Engineer: This site on a CENP-V/GFA domain-containing protein from Alphaproteobacteria mixes exposed hydrophobic side chains with charges of both signs. A binder has to cover the former while accommodating the latter. Ours is a nanobody, numbered sequentially along its chain rather than by an antibody scheme.

The target is: MSKAKTRHTGGCGCGAIRYRIDEAPLSSGICHCQTCRKVASAPTLPFVTFPVRTLVYEQGAPRAFASSKGVVRTFCGSCGSPLGYQNDADPGLIDIMTVSLDEPDEYHPTFHVWTSEKVSWDVICDNLPAHPKSRP

The starting binder is: EVQLVESGGGLVQAGGSLRLSCVASGIDISRRAMAWYRQPPGNERDWVATIDLEGTDYADSVKGRFTVSRDNAKNTLYLQMNSLEPEDTATYYCWDFRHAIWGQGTLVTVSS

Predicted complex (target, then binder):
């Protein structure tokens, strides 16, 4: 008996971009690194990892920004919403910004990364694993 | 500079076949997710097919009729379109997820 697939949907703040993903997430985390903070203009950037093949843009398409060697970030060209992150070290994966998903409460983070770069006033109050840099 | 150039479109009768090509330059497509989209006249772009290292996926409307593939030696993405229907009439675009770029498109017209 096959399980029913759960469809994941999201988009940017202005509605120009809508996407869907028809696979379960592979992981969910919170990044505290300086690049994520600046790109999002926020103290953290939560993300959900999916296979990139499963991502379909139903409306619009993002623009891309090369943020460092091997790393590309996608965003809405109309409103600036950050939407995705891809690293050449993991070419089949895309991190989708958790809060661009329509039901962000469904994607509970299970770890923190780059806490060595966290802003001091943004206090972590959970018991999740907290890695000073990337996960091993 | 990253560039995608589609070709192979044209006029074909219903039931016919075409193979579209998307030649990439400035990137190596062999390890990356690539997709085909199409834009019917007067409509928005619709997803058609996606390929990466682990497999392919297709829109329901084209399953069993279209096949996406690639030739790594030529850095070229293909879309084999069989059993074409008038509803397949559109400009076809290849899409590179990593660079978020489109090609210029190639027009396919399917006459009844």
């Amino acid at each position: 008996m096959s399980k029913a697939k759960t469809r994941h949907t999201g988009g940017c703040g202005c509605g120009a971009i809508r996407y869907r993903i028809d696979e379960a997430p592979l992981s969910s985390g919170i990044c505290h690194c300086q690049t994520c903070r600046k790109v999002a203009s926020a103290p953290t950037l939560p993300f959900v990892t999916f296979p990139v093949r499963t991502l379909v843009y139903e409306q619009g398409a993002p623009r891309a920004f090369a943020s460092s060697k091997g790393v590309v970030r996608t965003f809405c060209g109309s409103c600036g919403s950050p939407l995705g992150y891809q690293n050449d070290a993991d070419p089949g994966l895309i991190d989708i910004m958790t809060v661009s998903l329509d039901e962000p409460d469904e994607y509970h983070p299970t770890f923190h990364v780059w806490t060595s770069e966290k802003v001091s006033w943004d206090v972590i109050c959970d018991n999740l694993p907290a890695h000073p840099k990337s996960r091993p | 500079e990253v560039q995608l150039v589609e070709s192979g479109g044209g006029l074909v009768q219903a039931g016919g076949s075409l193979r579209l090509s998307c030649v990439a330059s400035g990137i190596d497509i062999s390890r990356r997710a690539m997709a085909w989209y199409r834009q019917p006249p007067g409509n928005e772009r619709d997803w058609v097919a996606t390929i990466d290292l682990e497999g392919t996926d297709y829109a329901d409307s084209v399953k069993g009729r279209f096949t996406v593939s690639r030739d790594n030696a030529k850095n070229t993405l293909y879309l084999q379109m069989n059993s074409l229907e008038p509803e397949d009439t559109a400009t076809y675009y290849c899409w590179d997820f990593r660079h978020a770029i489109w090609g210029q498109g190639t027009l396919v017209t399917v006459s009844s």

Analyst: All structures and binding effects here are computed predictions, not measurements.

Engineer: The first trial changes D to S at position 52, in CDR2. The aspartate rests against target R53 and forms a salt bridge with it. What's the likely effect?

Analyst: Likely a large loss in binding, with no reliable bound arrangement. Serine is shorter and neutral, so it probably makes a poor partner for the arginine.

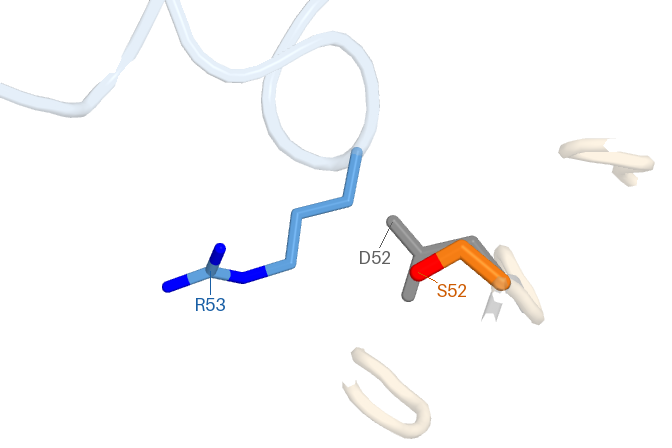
D to S at position 52 is shown with the old side chain gray, the new one orange and target R53 blue. These views use one predicted model apiece and draw its polar contacts as dashes; the text counts only contacts that most of the models share.

Engineer: Take R to Q at position 98, in CDR3. The arginine lies against target V72 and pairs with target D88. Is binding increased, decreased or unchanged?

Analyst: Sharply decreased, in the prediction, and the binder's placement becomes uncertain. Glutamine may be unable to replace either the charge pairing or the packing.

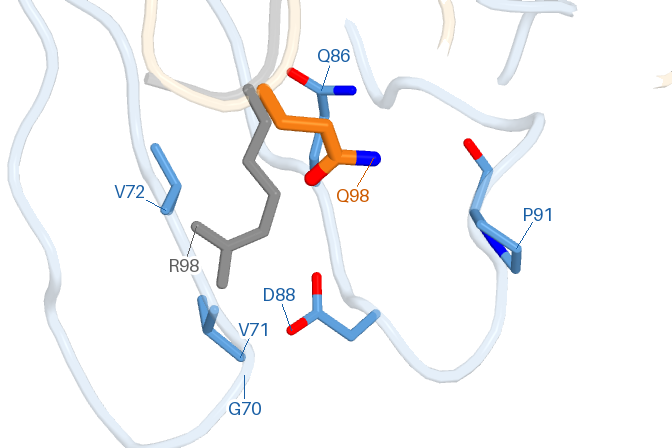
R to Q at position 98 is overlaid on the earlier pose, near target V72 and D88.

Engineer: Binder R31, in CDR1, grazes target P91, while binder T50, in CDR2, leans on target R53. True or false: R to I at position 31 with T to L at position 50 would boost affinity.

Analyst: False; predicted affinity falls steeply. No dependable complex emerges, and either change could be responsible.

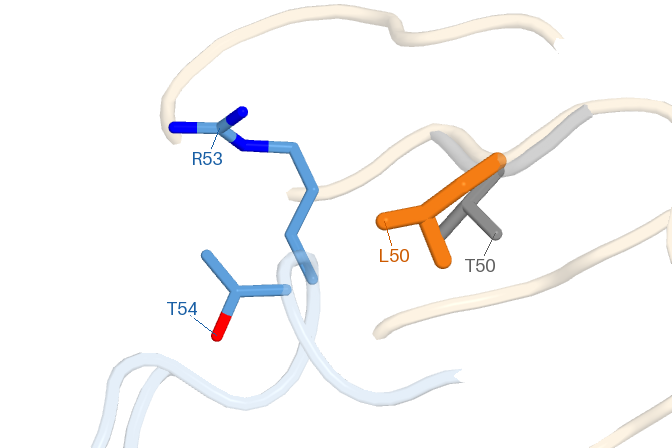
T to L at position 50 is overlaid on the earlier pose, beside target R53 and T54.

Engineer: What's the likely effect of T to I at position 50 with R to I at position 98? The threonine contacts target R53, and the arginine target V72 and D88.

Analyst: Likely a large loss, with no clear binding geometry. Isoleucine may fit poorly beside these charged partners, but the two effects can't be separated.

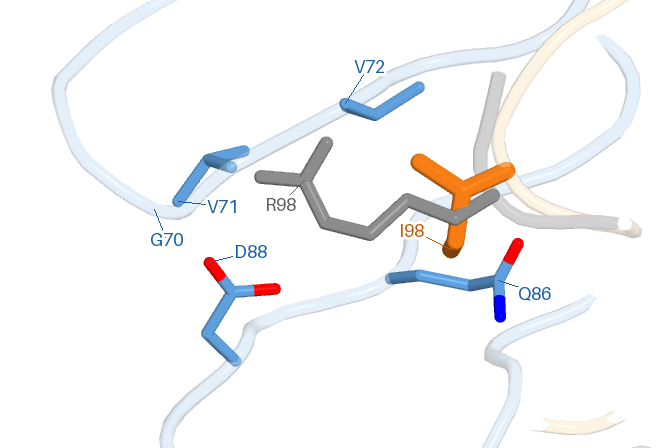
R to I at position 98 is superimposed on the earlier pose, near target V72, Q86 and D88.

Engineer: Classify A to W at position 100, where the CDR3 alanine sits against target R63 and A64.

Analyst: Predicted binding is greatly decreased, and the binder can't be placed with confidence. A spot that suits a methyl group probably lacks room for an indole ring.

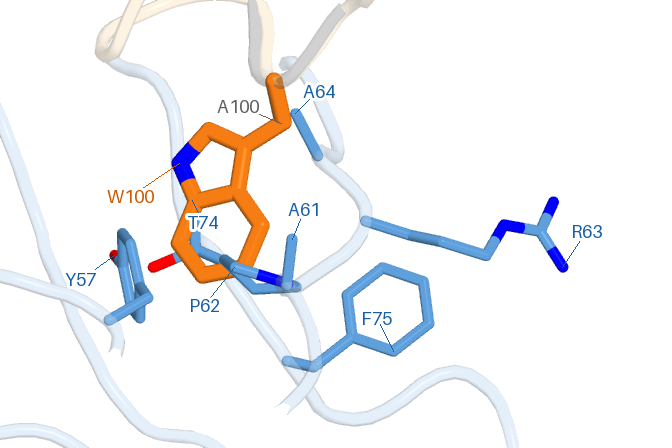
A to W at position 100 is overlaid on the earlier pose, among target P62, R63 and A64.

Engineer: True or false: R to K at position 98, replacing the arginine that meets target V72 and D88, would boost affinity.

Analyst: False; computed affinity drops far, leaving no trustworthy pose. Lysine is also positive, so charge alone appears insufficient here.

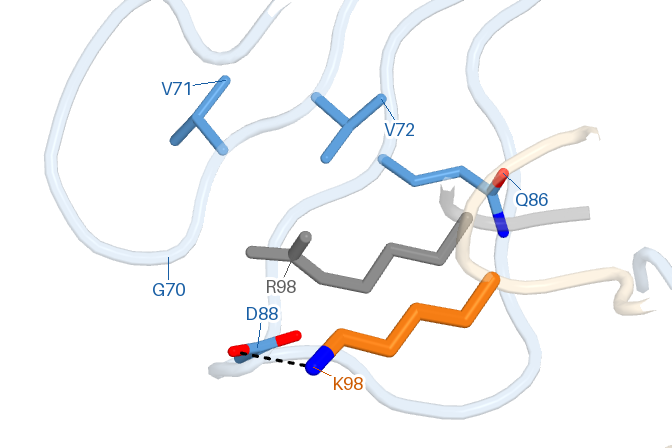
R to K at position 98 appears with target V72, Q86 and D88.

Engineer: Binder D57, in CDR2, only brushes target R53. What's the likely effect of D to K at position 57?

Analyst: Likely a gain in binding, and this becomes the running best. The lysine lightly touches target D22, E23 and R53, while binder E54 gains a salt bridge to target R53. Reversing the charge may ease repulsion near the two target acids and help CDR2 settle.

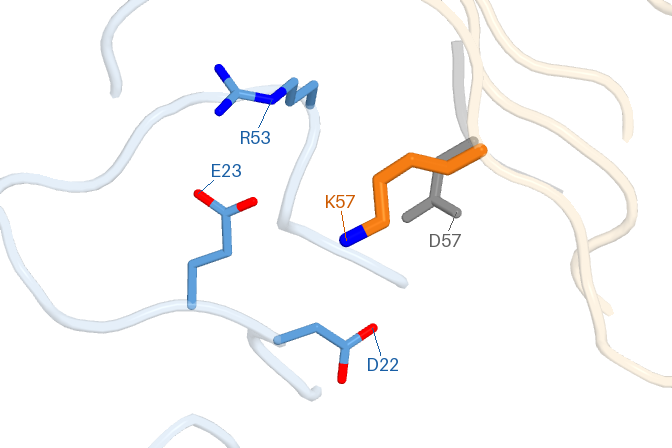
D to K at position 57 appears with target D22, E23 and R53.

Engineer: With K57 carried forward, classify R to T at position 32 plus D to E at position 52. The CDR1 arginine forms a salt bridge with target D88, and the aspartate now simply rests against target R53.

Analyst: Expected binding is strongly decreased, with the pose unresolved. Glutamate's extra carbon might misplace its charge, though this trial isolates neither change.

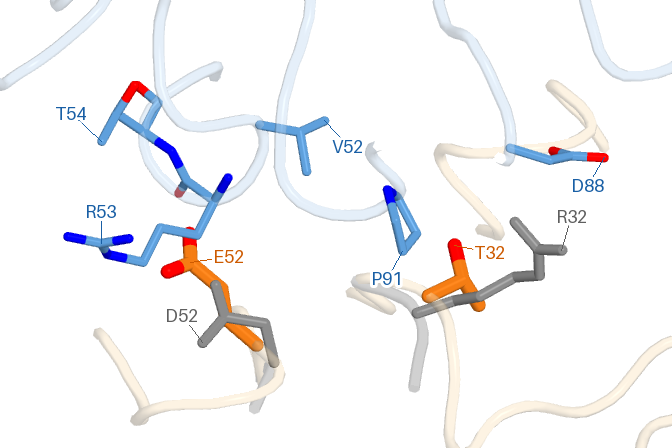
R to T at position 32 and D to E at position 52 are overlaid on the earlier pose, near target D88 and R53.

Engineer: True or false: R to N at position 98 would improve on the arginine's hold on target V72 and D88.

Analyst: False; predicted affinity goes far down. Asparagine makes a hydrogen bond to target Q86 but loses both earlier contacts, probably because it is too short.

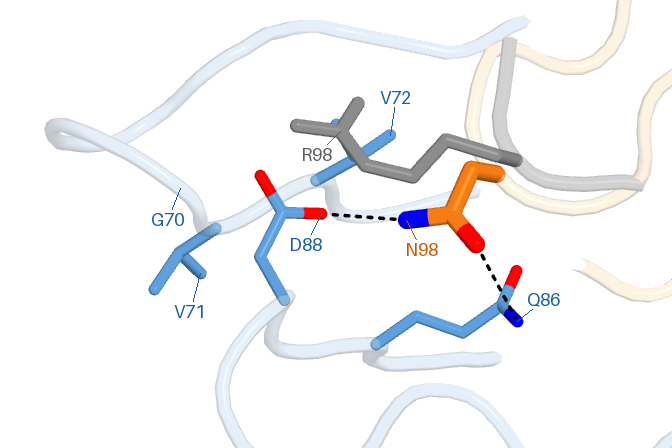
R to N at position 98 is drawn beside target V72, Q86 and D88.

Engineer: Binder A33, in CDR1, just reaches target V52. What should we expect from A to L at position 33?

Analyst: Likely a large loss, with no convincing bound structure. A light contact need not mean spare room, and leucine may crowd the interface.

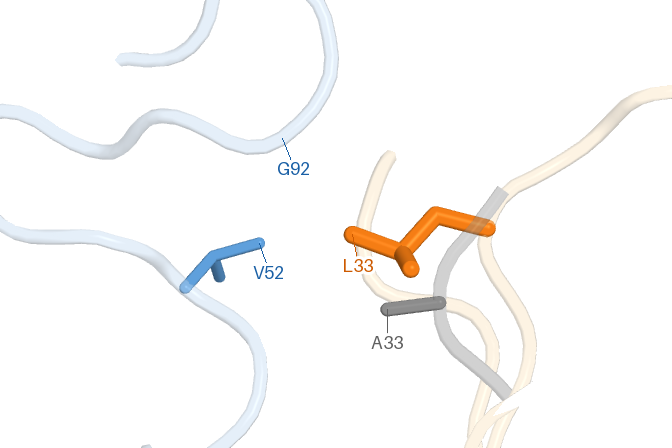
A to L at position 33 appears with target V52 and G92.

Engineer: Classify F to R at position 97. This CDR3 phenylalanine nestles against target V52 and L55, and its backbone hydrogen-bonds to target Q86.

Analyst: Modelled binding is heavily decreased, and the new contacts are uncertain. Burying a charge against valine and leucine is probably costly.

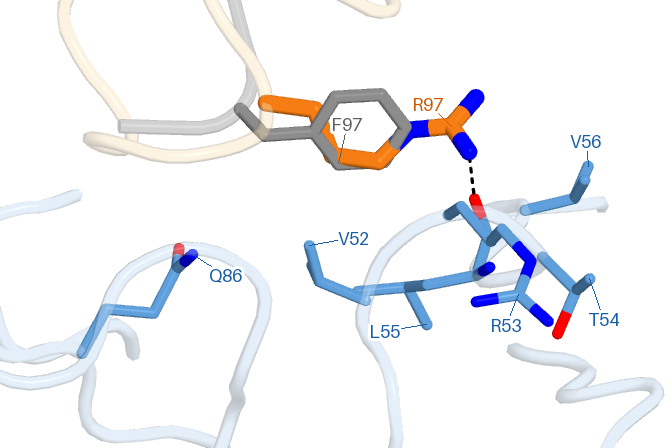
F to R at position 97 is drawn among target V52, L55 and Q86.

Engineer: True or false: D to Y at position 52, where the aspartate lies against target R53, would boost affinity.

Analyst: False; expected affinity plunges, and no pose stands out. Together with serine, tyrosine suggests that this spot prefers a compact acid.

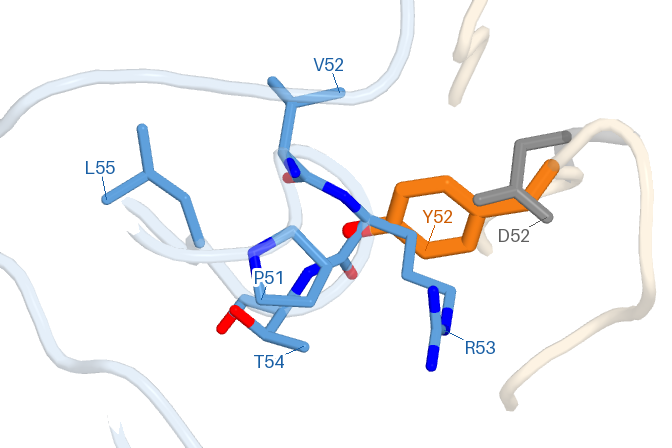
D to Y at position 52 is superimposed on the earlier pose, near target V52, R53 and T54.

Engineer: What's the likely effect of A to Y at position 33, given the alanine's faint contact with target V52?

Analyst: Likely a large loss. The binder has no reliable placement, and as with leucine, excess bulk is a plausible cause.

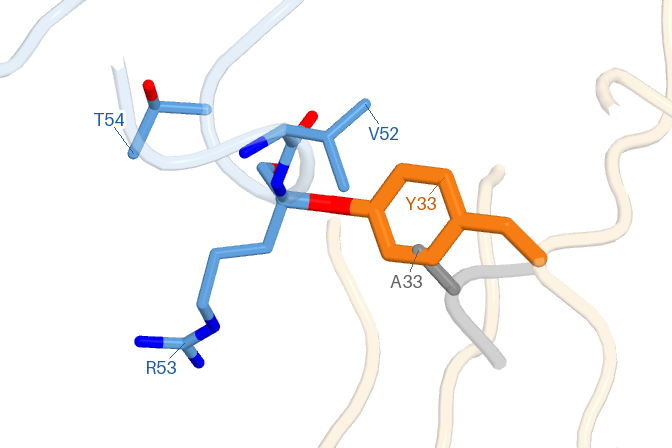
A to Y at position 33 appears with target V52, R53 and T54.

Engineer: Classify W to M at position 95, where the CDR3 tryptophan covers target Y57, A61 and P62.

Analyst: Decreased, by prediction, though less drastically. Methionine keeps only the contact with target Y57. Its narrow chain apparently can't span the patch as the broad ring does.

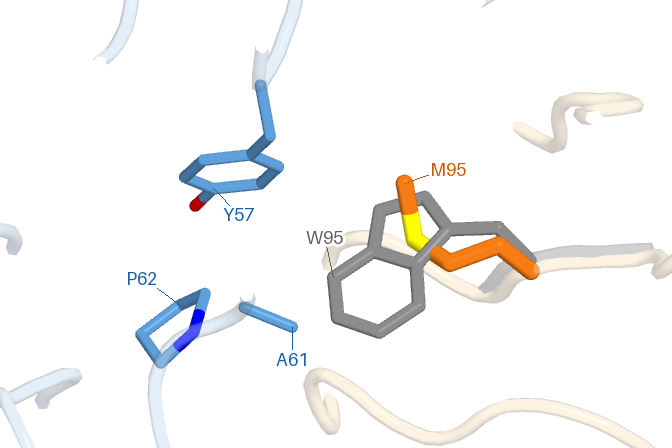
W to M at position 95 is drawn against target Y57, A61 and P62.

Engineer: True or false: R to M at position 98 would boost affinity. The arginine still touches target V72 and pairs with target D88.

Analyst: False; predicted affinity stays about level, and the running best keeps arginine. Methionine lies along target V71, V72, Q86 and D88, with a backbone hydrogen bond to Q86. Meanwhile, binder E54 loses its salt bridge to target R53, and binder F97 its backbone bond to target Q86. Wider packing by a long, unbranched, nonpolar chain may offset the lost polar contacts.

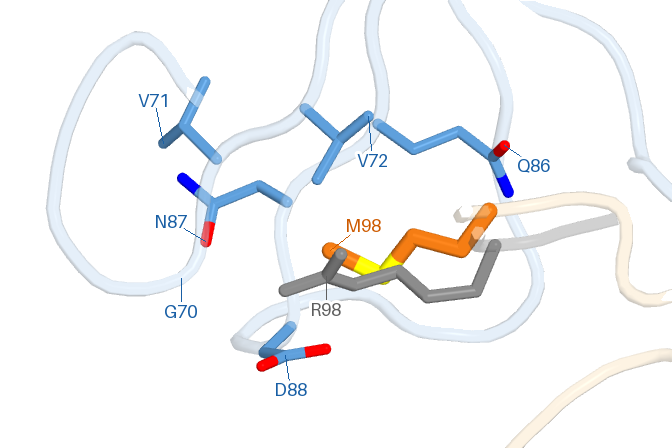
R to M at position 98 appears with target V71, V72, Q86 and D88.

Engineer: What's the likely effect of D to Y at position 52 with W to L at position 95? The aspartate contacts target R53, and the tryptophan target Y57, A61 and P62.

Analyst: Likely a large loss, without a credible pose. The tyrosine is already damaging alone, so leucine's share is unknown.

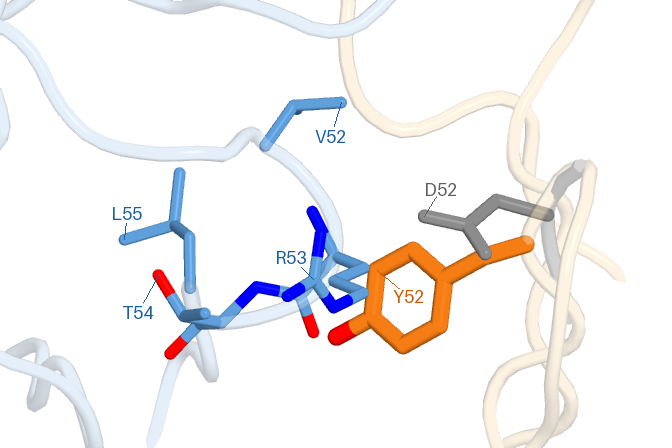
D to Y at position 52 is overlaid on the earlier pose, beside target V52, R53 and L55.

Engineer: Classify D to T at position 28 with R to N at position 32, both in CDR1. The aspartate has no lasting target contact, while the arginine forms a salt bridge with target D88.

Analyst: Predicted binding is increased, and both changes join the running best. Neither new residue steadily touches the target, but binder K57 gains packing against target T54. The contacts don't fully explain the gain, and neither change can take sole credit.

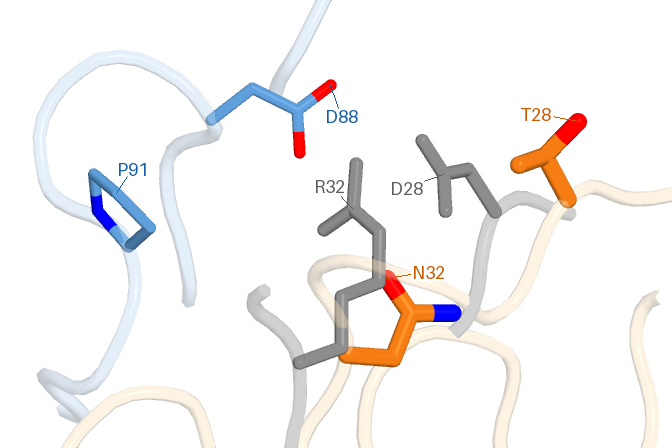
D to T at position 28 and R to N at position 32 appear with target D88 and P91.

Engineer: Binder A33 now sits against target V52, and binder K57 against target R53 and T54. True or false: A to I at position 33 with K to A at position 57 would boost affinity.

Analyst: False; computed affinity falls sharply, and the complex is poorly defined. Crowding at 33, lost packing at 57, or both could explain it.

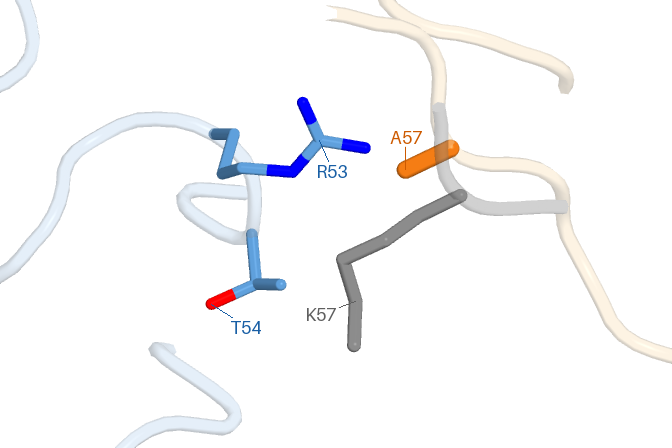
K to A at position 57 is drawn beside target R53 and T54.

Engineer: Which design is best overall?

Analyst: The one carrying D to T at position 28, R to N at position 32 and D to K at position 57. It is predicted to bind far better than the start, with a confidently modelled interface.

Its sequence is: EVQLVESGGGLVQAGGSLRLSCVASGITISRNAMAWYRQPPGNERDWVATIDLEGTKYADSVKGRFTVSRDNAKNTLYLQMNSLEPEDTATYYCWDFRHAIWGQGTLVTVSS

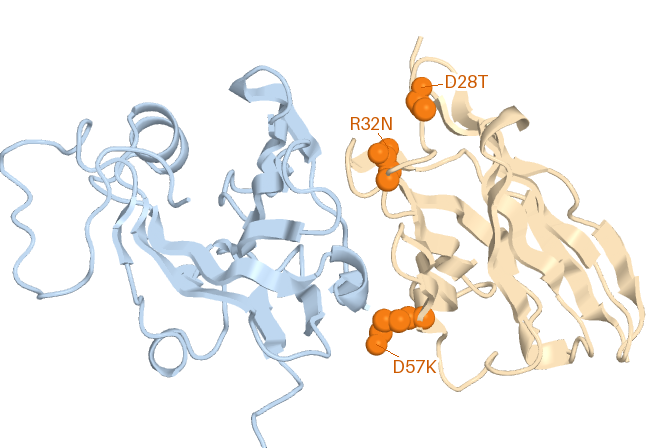
The whole final complex shows the target in pale blue and the binder in pale orange, with the changed side chains as orange spheres.

Engineer: What does this target want from a binder?

Analyst: The predictions favor aromatic CDR3 residues on the hydrophobic surface: W95 over target Y57, A61 and P62, and F97 over target V52, L55 and Y57. Position 98 suits arginine, which reaches target V72 and D88, and only methionine matches it among the replacements tried. Around target R53, they favor the binder's acidic D52 and E54, alongside T50 and K57.

Framework residues Y37 and R45 hydrogen-bond to the target backbone, and W47 and W102 add packing, though no trial varies them. Binder R32's salt bridge appears dispensable, at least when N32 comes with T28.

The predictions argue against enlarging the binder's alanines at 33 and 100, replacing the short acid at 52, shrinking the side chain at 95 or putting a positive charge at 97.